# Substitutions in a nanobody against a Longimicrobium cupin

The starting design is a nanobody (VHH) of 118 residues, modelled against loops and neighbouring strands of a cupin domain-containing protein from Longimicrobium sp.

Target sequence: MKRLSADPPAARAERPSTAVLHDEANVRVIAFHLLPGQQVPPHHSAGTVLVHVVSGTGTLRGDGAEETLGPGESAVYAPGETHSIQCGEGGPLHFLAIISPRPG

Starting binder: QVQLVESGGGLVQAGGSLRLSCAASRSDLNFAFMGWYRQAPGKQRELVADISLKGKTIYADSVKGRFTIARDNAKNTAYLQMNSLKPEDTAVYYCNALDFGPRGEELWGQGTQVTVSS

Computed backbone of the complex, before any changes:
Amino acid sequence: MKRLSADPPAARAERPSTAVLHDEANVRVIAFHLLPGQQVPPHHSAGTVLVHVVSGTGTLRGDGAEETLGPGESAVYAPGETHSIQCGEGGPLHFLAIISPRPG
Amino acid sequence: QVQLVESGGGLVQAGGSLRLSCAASRSDLNFAFMGWYRQAPGKQRELVADISLKGKTIYADSVKGRFTIARDNAKNTAYLQMNSLKPEDTAVYYCNALDFGPRGEELWGQGTQVTVSS
């Protein structure tokens, strides 16, 4: 059993901050910390992507859909689905991306 | 494997200019962010400049007005034009790139030395 950090990576003014919490063949877990005005721009993964919001509010966009998620809420992106995550204006966004199988 | 290769460093007199280049070893990648960091002896690595895929730039206060970052997305290459160089700009300059696509990773170059003599 491996305990993962509950703390977000330190924020970066220049770009979204990330930390790889776990990286194995079947799963990668990445923590993200975004400030207002930052986004993870449109991209895709070969694997399934689960996004889980830890704190703050984010607008998640997928193929033809947009959802605003807050703490404890999750969304799943299908393999190859283009997605983006925008930090809300009310404060920092901390979320986890769980990707299976491991990208790359 | 993707590698970042810096070039353009060297020795220059104060007041002079240098242009650094950073090329990815594979041109089929579009990094969401490319940037330059530097580390002087005995100091922590610090941000110099960052540029997003769409061209948004951020600079450290110490280099604003003197340094300009640019990128050529077709070549997956970032450039740092350094003008009005000062001895305190002496450092190893590291290229950095961040992508969220299939690789989802932050990459660092090996660094290039910039030395500014008085």

Numbering runs sequentially along each chain, with no antibody scheme. All structures and outcomes here are computed, and none has been measured.

The binder's framework residues Y37, L47 and I58's neighbour in CDR2, D50, surround target E14 together with I58 itself. Target R15 forms a salt bridge with binder D50 and a hydrogen bond with N96, and lies against binder F33 (CDR1) and L98. Further along CDR3, F100 nestles among target P16, F32, V40, P41 and H43. Binder R103 makes a backbone hydrogen bond to target R28, and binder E106 pairs with target R12 and R15.

Each candidate is built on the running best and compared with it, beginning with this design.

## F33->D

What does F33->D do in CDR1? Predicted binding is far weaker. Binder F33 rests against target R15 and P16, whereas the aspartate candidate has no reliable placement. An acid might seem a natural partner for arginine, but it probably cannot replace the ring's broad contact surface.

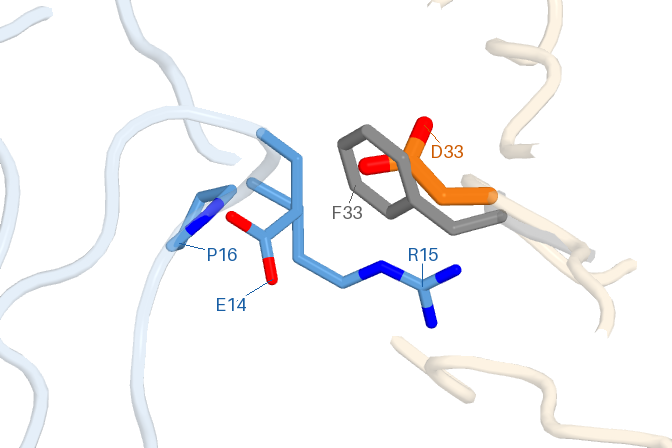
F33->D beside target E14, R15 and P16, with the old side chain gray, the new one orange and target residues blue. Each close-up shows one of several predicted models, with close polar atoms joined by dashes; some don't hold up in repeat predictions, and the text doesn't count them.

## N96->H

How does N96->H fare in CDR3? It is strongly disfavored by the calculation. Binder N96 hydrogen-bonds to target R15, and with histidine the complex cannot be modelled with confidence. The bulkier ring may fit poorly beside the arginine.

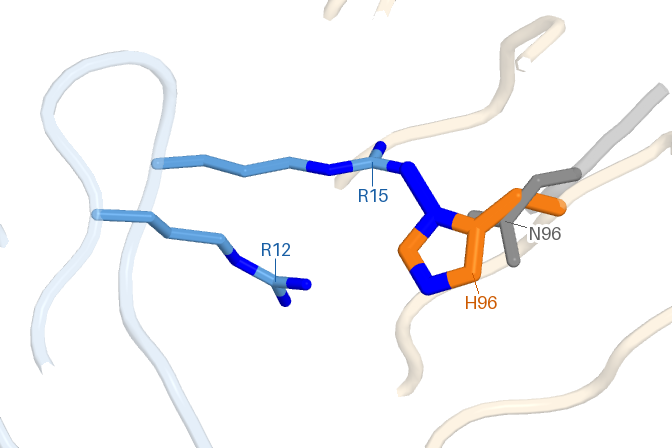
N96->H with target R12 and R15.

## P102->L

Does P102->L change the prediction? It scores about level with the running best, which stays. Binder P102 only grazes target H44, P103 and G104. Leucine forms a hydrogen bond with target G104, but this joins the two backbones and brings no evident advantage.

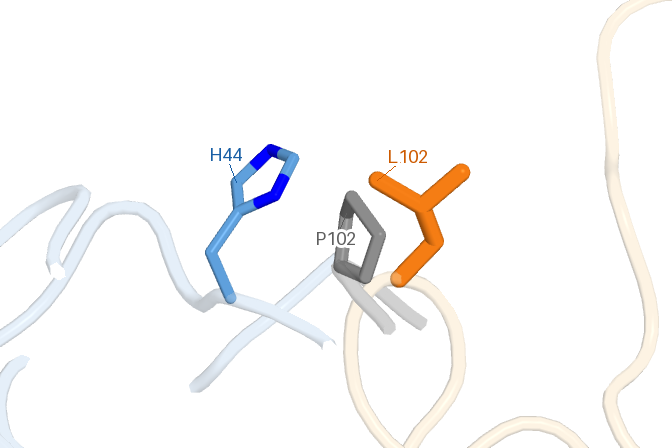
P102->L near target H44.

## F33->Y and P102->G

What happens with F33->Y and P102->G together? Predicted affinity is essentially unchanged, and neither is kept. Tyrosine preserves the contacts with target R15 and P16, as a similar ring might. Glycine brushes target R28, I30, I99 and P103, while binder G104 gains a backbone hydrogen bond to target T18. Both seem tolerated, though opposing effects could cancel.

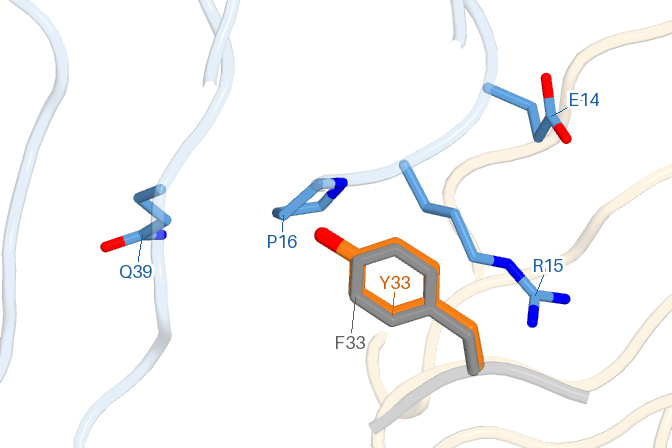
F33->Y with target E14, R15, P16 and Q39.

## G104->D and E106->D

How does CDR3 respond to G104->D and E106->D? The modelled interface improves greatly, and this becomes the running best. Binder G104 only skims target R28 and I30, whereas D104 sits against I30 and makes a backbone hydrogen bond to target T18. The shorter D106 keeps the salt bridge to target R12 but loses that to R15.

Binder E105 also settles against target V20, while F100 loses its backbone hydrogen bond to target H43. The loop seems to seat better on the target's strands, but neither substitution can be credited alone.

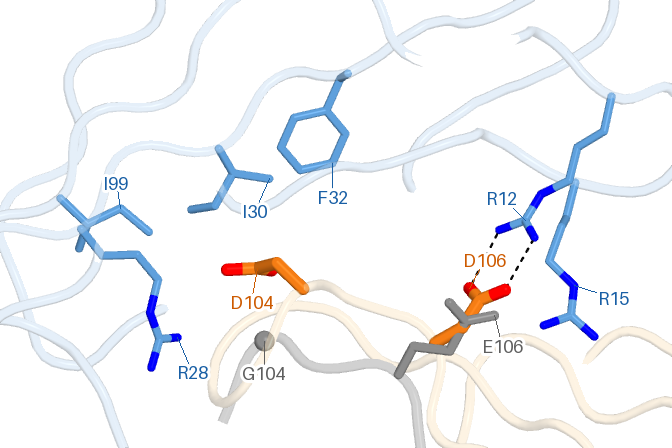
G104->D and E106->D among target R12, R15, R28, I30, F32 and I99.

## F33->W and G101->R

What comes of combining F33->W with G101->R? The pair scores far below the running best. Binder F33 covers target R15 and P16, and G101 lies lightly against target R28, H43, H44, S45 and P103. The candidate has no dependable binding position. Either larger side chain could crowd the interface.

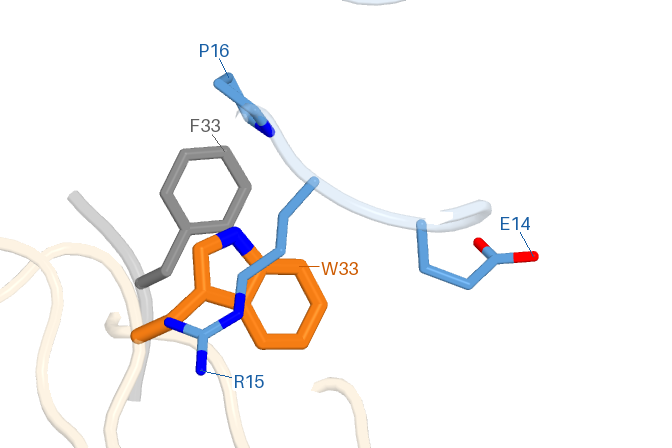
F33->W beside target E14, R15 and P16.

## F33->L

And what of F33->L? Predicted affinity decreases sharply. The ring's contact with target R15 and P16 gives way to an uncertain model of the complex. Leucine is also hydrophobic, so the flat aromatic shape probably matters here.

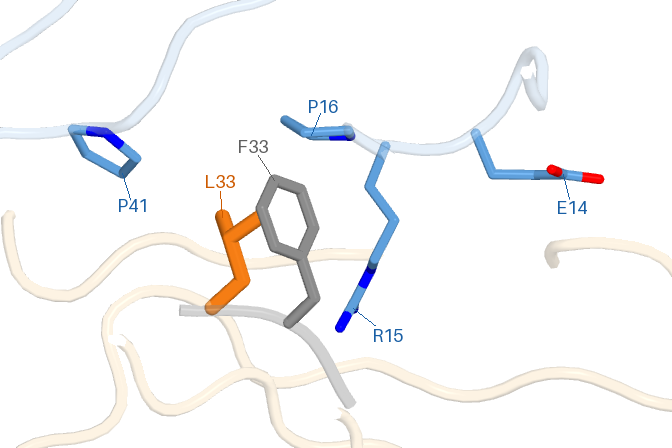
F33->L with target E14, R15, P16 and P41.

## L98->D

Where does L98->D leave the design? The modelled interface deteriorates badly. Binder L98 leans on target R15, and aspartate yields no trustworthy arrangement. This position may need to offer nonpolar cover to the arginine.

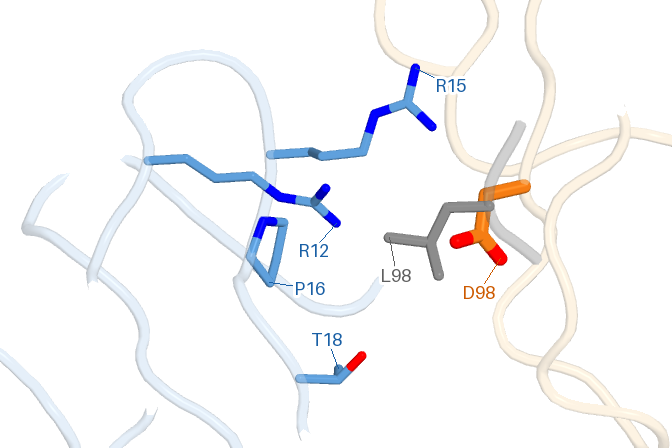
L98->D near target R12, R15, P16 and T18.

## F33->Q

How does F33->Q compare? The calculation heavily disfavors it. With glutamine replacing the ring against target R15 and P16, the binder finds no convincing placement. A flexible, neutral polar group appears unable to supply the same packing.

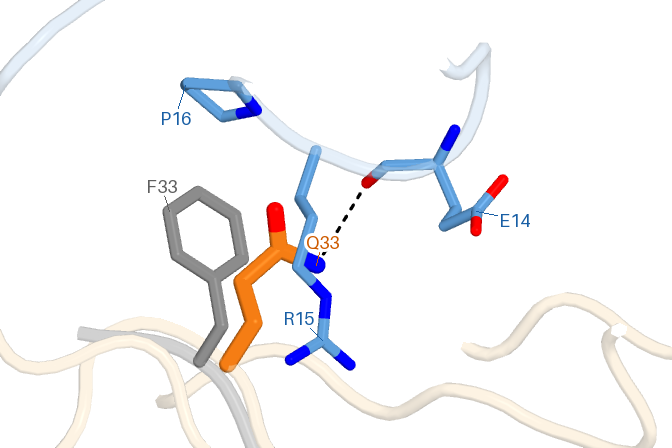
F33->Q beside target E14, R15 and P16.

## I58->R

What is the effect of I58->R in CDR2? Predicted binding becomes much weaker. Binder I58 presses against target E14, and the arginine candidate cannot be positioned reliably. Although the charges are complementary, losing a compact hydrophobic neighbour for E14 may cost more, and target R15 is also close.

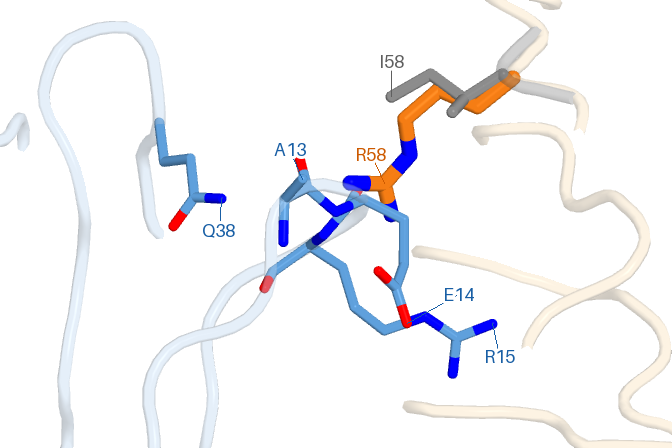
I58->R laid onto the earlier design's pose, with target A13, E14, R15 and Q38.

## P102->F

What does P102->F do to the prediction? Predicted affinity increases, and the substitution is carried forward. In the running best, binder P102 makes a backbone hydrogen bond to target R28. Phenylalanine keeps it and adds packing against target G104, whose lack of a side chain plausibly lets a ring lie close. Leucine made no difference here, but was tried on the earlier loop.

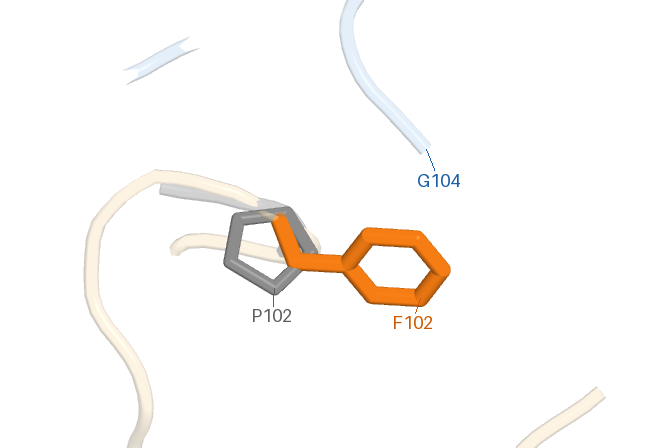
P102->F next to target G104.

## N96->D

How is N96->D judged? It is favored by the calculation and joins the running best. The hydrogen bond from binder N96 to target R15 becomes a salt bridge. Binder D106 also pairs with R15, and binder R103 regains a backbone hydrogen bond to target R28. Unlike histidine, aspartate keeps asparagine's size while adding a complementary charge, which likely explains the difference.

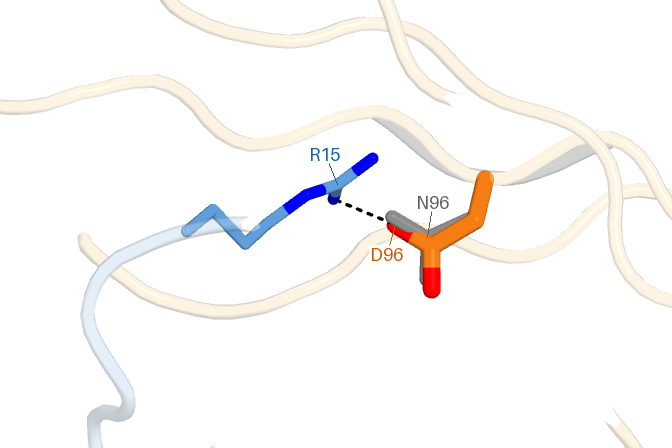
N96->D with target R15.

## F100->V

What follows from F100->V? The candidate scores far below the running best. Binder F100 reaches target P16, F32, V40, P41 and H43, while valine reaches only V40 and H43. Target R28 also loses its hydrogen bond with binder R103 and a salt bridge that binder D104 makes in the running best.

New contacts, from binder F33, K56 and L98 to target P41, G37 and T18 respectively, do not compensate. Valine seems too small for this pocket.

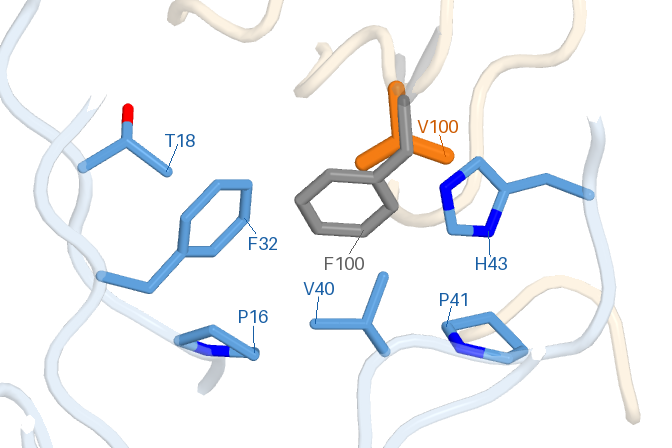
F100->V among target P16, T18, F32, V40, P41 and H43.

## R103->W

Does R103->W make a difference? Predicted binding is weaker. Binder R103 makes a backbone hydrogen bond to target R28, whereas tryptophan has only glancing contact with target V20 and R28. The bulky ring may shift the loop, showing how a backbone contact can depend on the side chain.

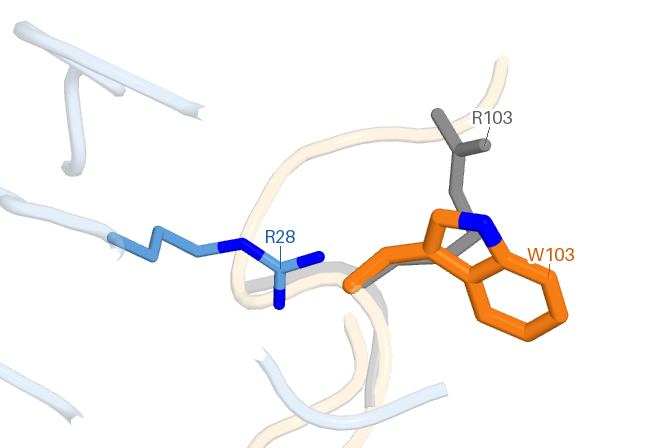
R103->W near target R28.

## A97->D and G101->L

How do A97->D and G101->L fare together? Predicted affinity falls steeply. Binder A97 only brushes target R15, and G101 skims target H43, H44, S45 and P103, yet the candidate has no credible fit. These slight contacts do not explain the result. Either small residue may help shape CDR3.

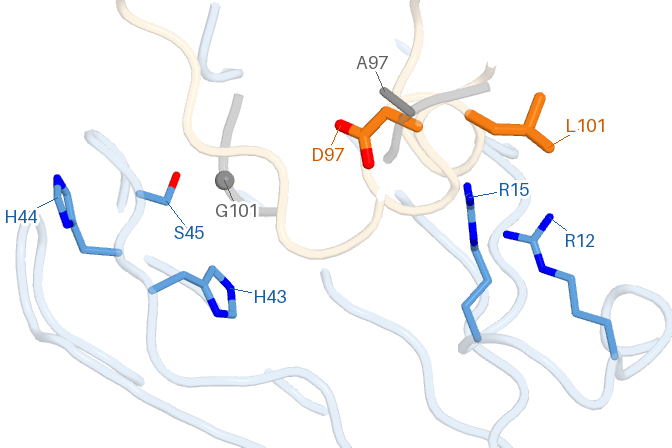
A97->D and G101->L laid onto the earlier design's pose, with target R12, R15, H43, H44 and S45.

## L98->R

What about L98->R? It is strongly disfavored by the calculation. Leucine's packing against target R15 is replaced by an unreliable model. Arginine could repel R15, but aspartate also fares badly here, so losing the hydrophobic side chain is the likelier common cause.

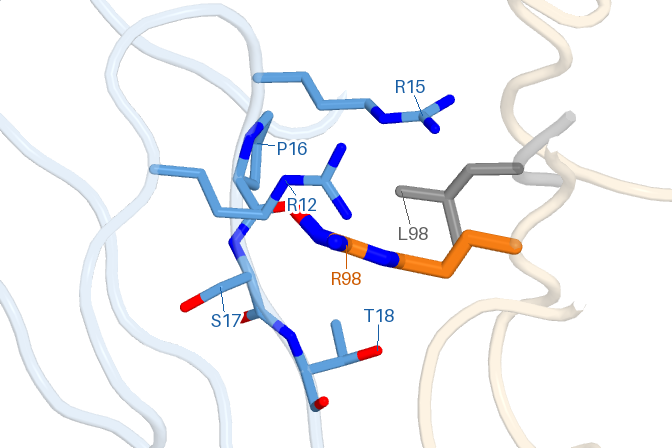
L98->R with target R12, R15, P16, S17 and T18.

## F100->M and F102->W

What do F100->M and F102->W produce? The modelled interface deteriorates. Methionine retains target F32, V40 and H43 but lets go of P16 and P41. Tryptophan keeps phenylalanine's contacts with target R28 and G104. Binder F33 picks up target P41, while binder R103 and D104 lose their bonds to target R28. The pattern resembles F100->V, suggesting an underfilled pocket, though tryptophan may contribute.

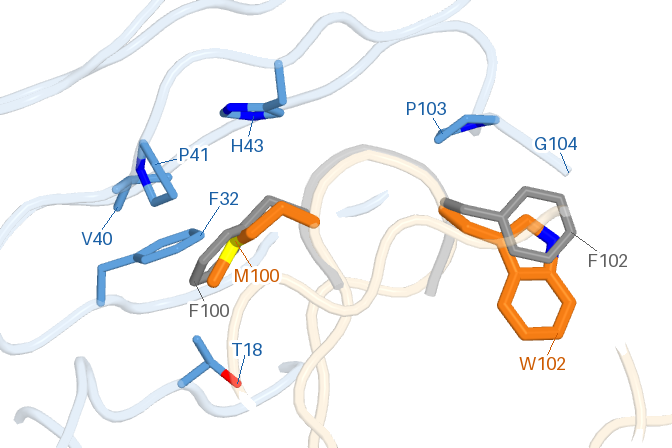
F100->M and F102->W with target T18, F32, V40, P41, H43, P103 and G104.

## F33->E

How does the design respond to F33->E? Predicted binding is far weaker. Glutamate removes the ring from target R15 and P16, and no well-defined complex emerges. Its longer reach than aspartate seems to be no substitute for aromatic packing.

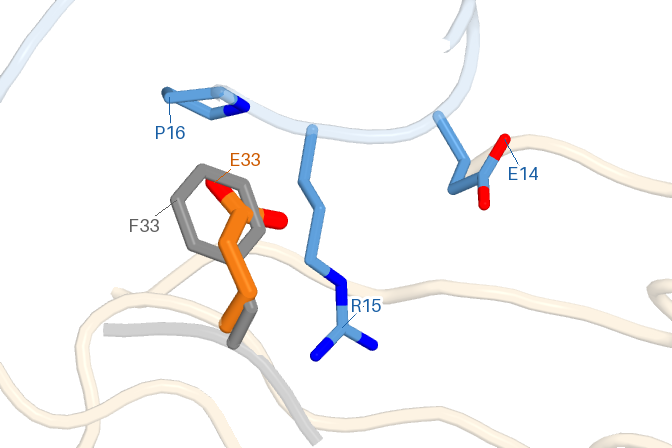
F33->E beside target E14, R15 and P16.

## F33->V

What does F33->V bring? It scores far below the running best. Phenylalanine spans target R15 and P16, while valine leaves the binder's position uncertain. As with leucine, hydrophobicity without the ring appears insufficient.

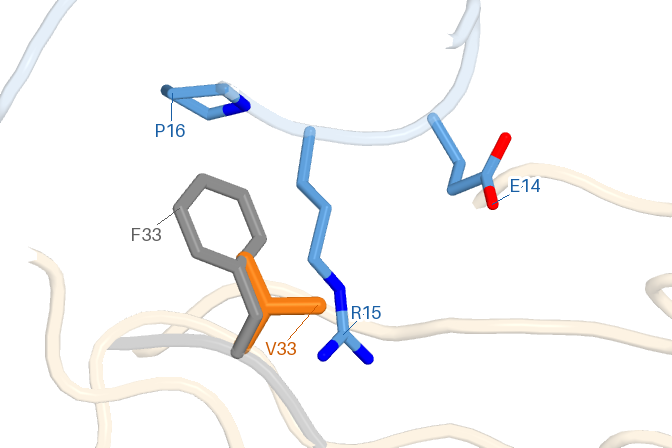
F33->V laid onto the earlier design's pose, with target E14, R15 and P16.

## What this target wants from a binder

The overall best carries N96->D, P102->F, G104->D and E106->D. It scores far above the starting design, and its interface is predicted with confidence.

Final binder: QVQLVESGGGLVQAGGSLRLSCAASRSDLNFAFMGWYRQAPGKQRELVADISLKGKTIYADSVKGRFTIARDNAKNTAYLQMNSLKPEDTAVYYCDALDFGFRDEDLWGQGTQVTVSS

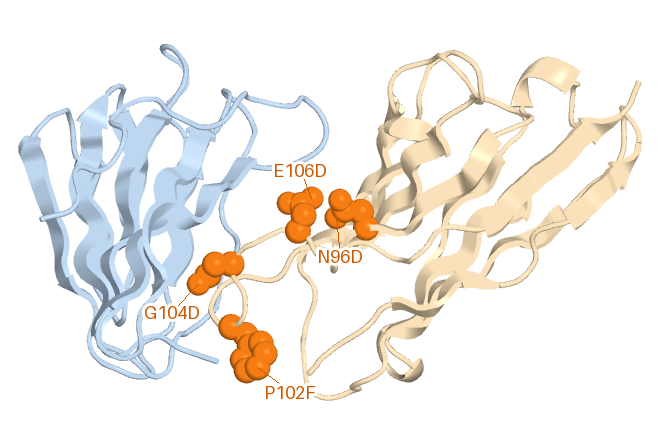
The whole final complex, with the target pale blue, the binder pale orange and side chains that differ from the start as orange spheres.

The predictions favor surrounding target R15 with both charge and nonpolar surface. Binder D50, D96 and D106 supply salt bridges, with D106 also reaching target R12, while F33 and L98 supply packing. Position 33 suits phenylalanine and appears to tolerate tyrosine. Beside target E14, the modelled interface relies on binder Y37, L47, D50 and a hydrophobic I58.

Further along CDR3, the calculation favors phenylalanine at 100, filling the pocket around target F32, V40 and H43, and at 102, against target G104. Binder F102, R103 and D104 hold target R28, and D104 and E105 rest on the strands at target T18, I30 and V20. The aspartates at 104 and 106 are supported as a pair.

The predictions argue against nonaromatic residues at binder position 33, histidine at 96, charge at 98, arginine at 58, a smaller side chain at 100 and tryptophan at 103. Enlarging A97 or G101 also looks risky, although both were changed only in pairs. Near this target's charged residues, an opposite charge appears useful where it refines a polar contact, and costly where it replaces hydrophobic packing.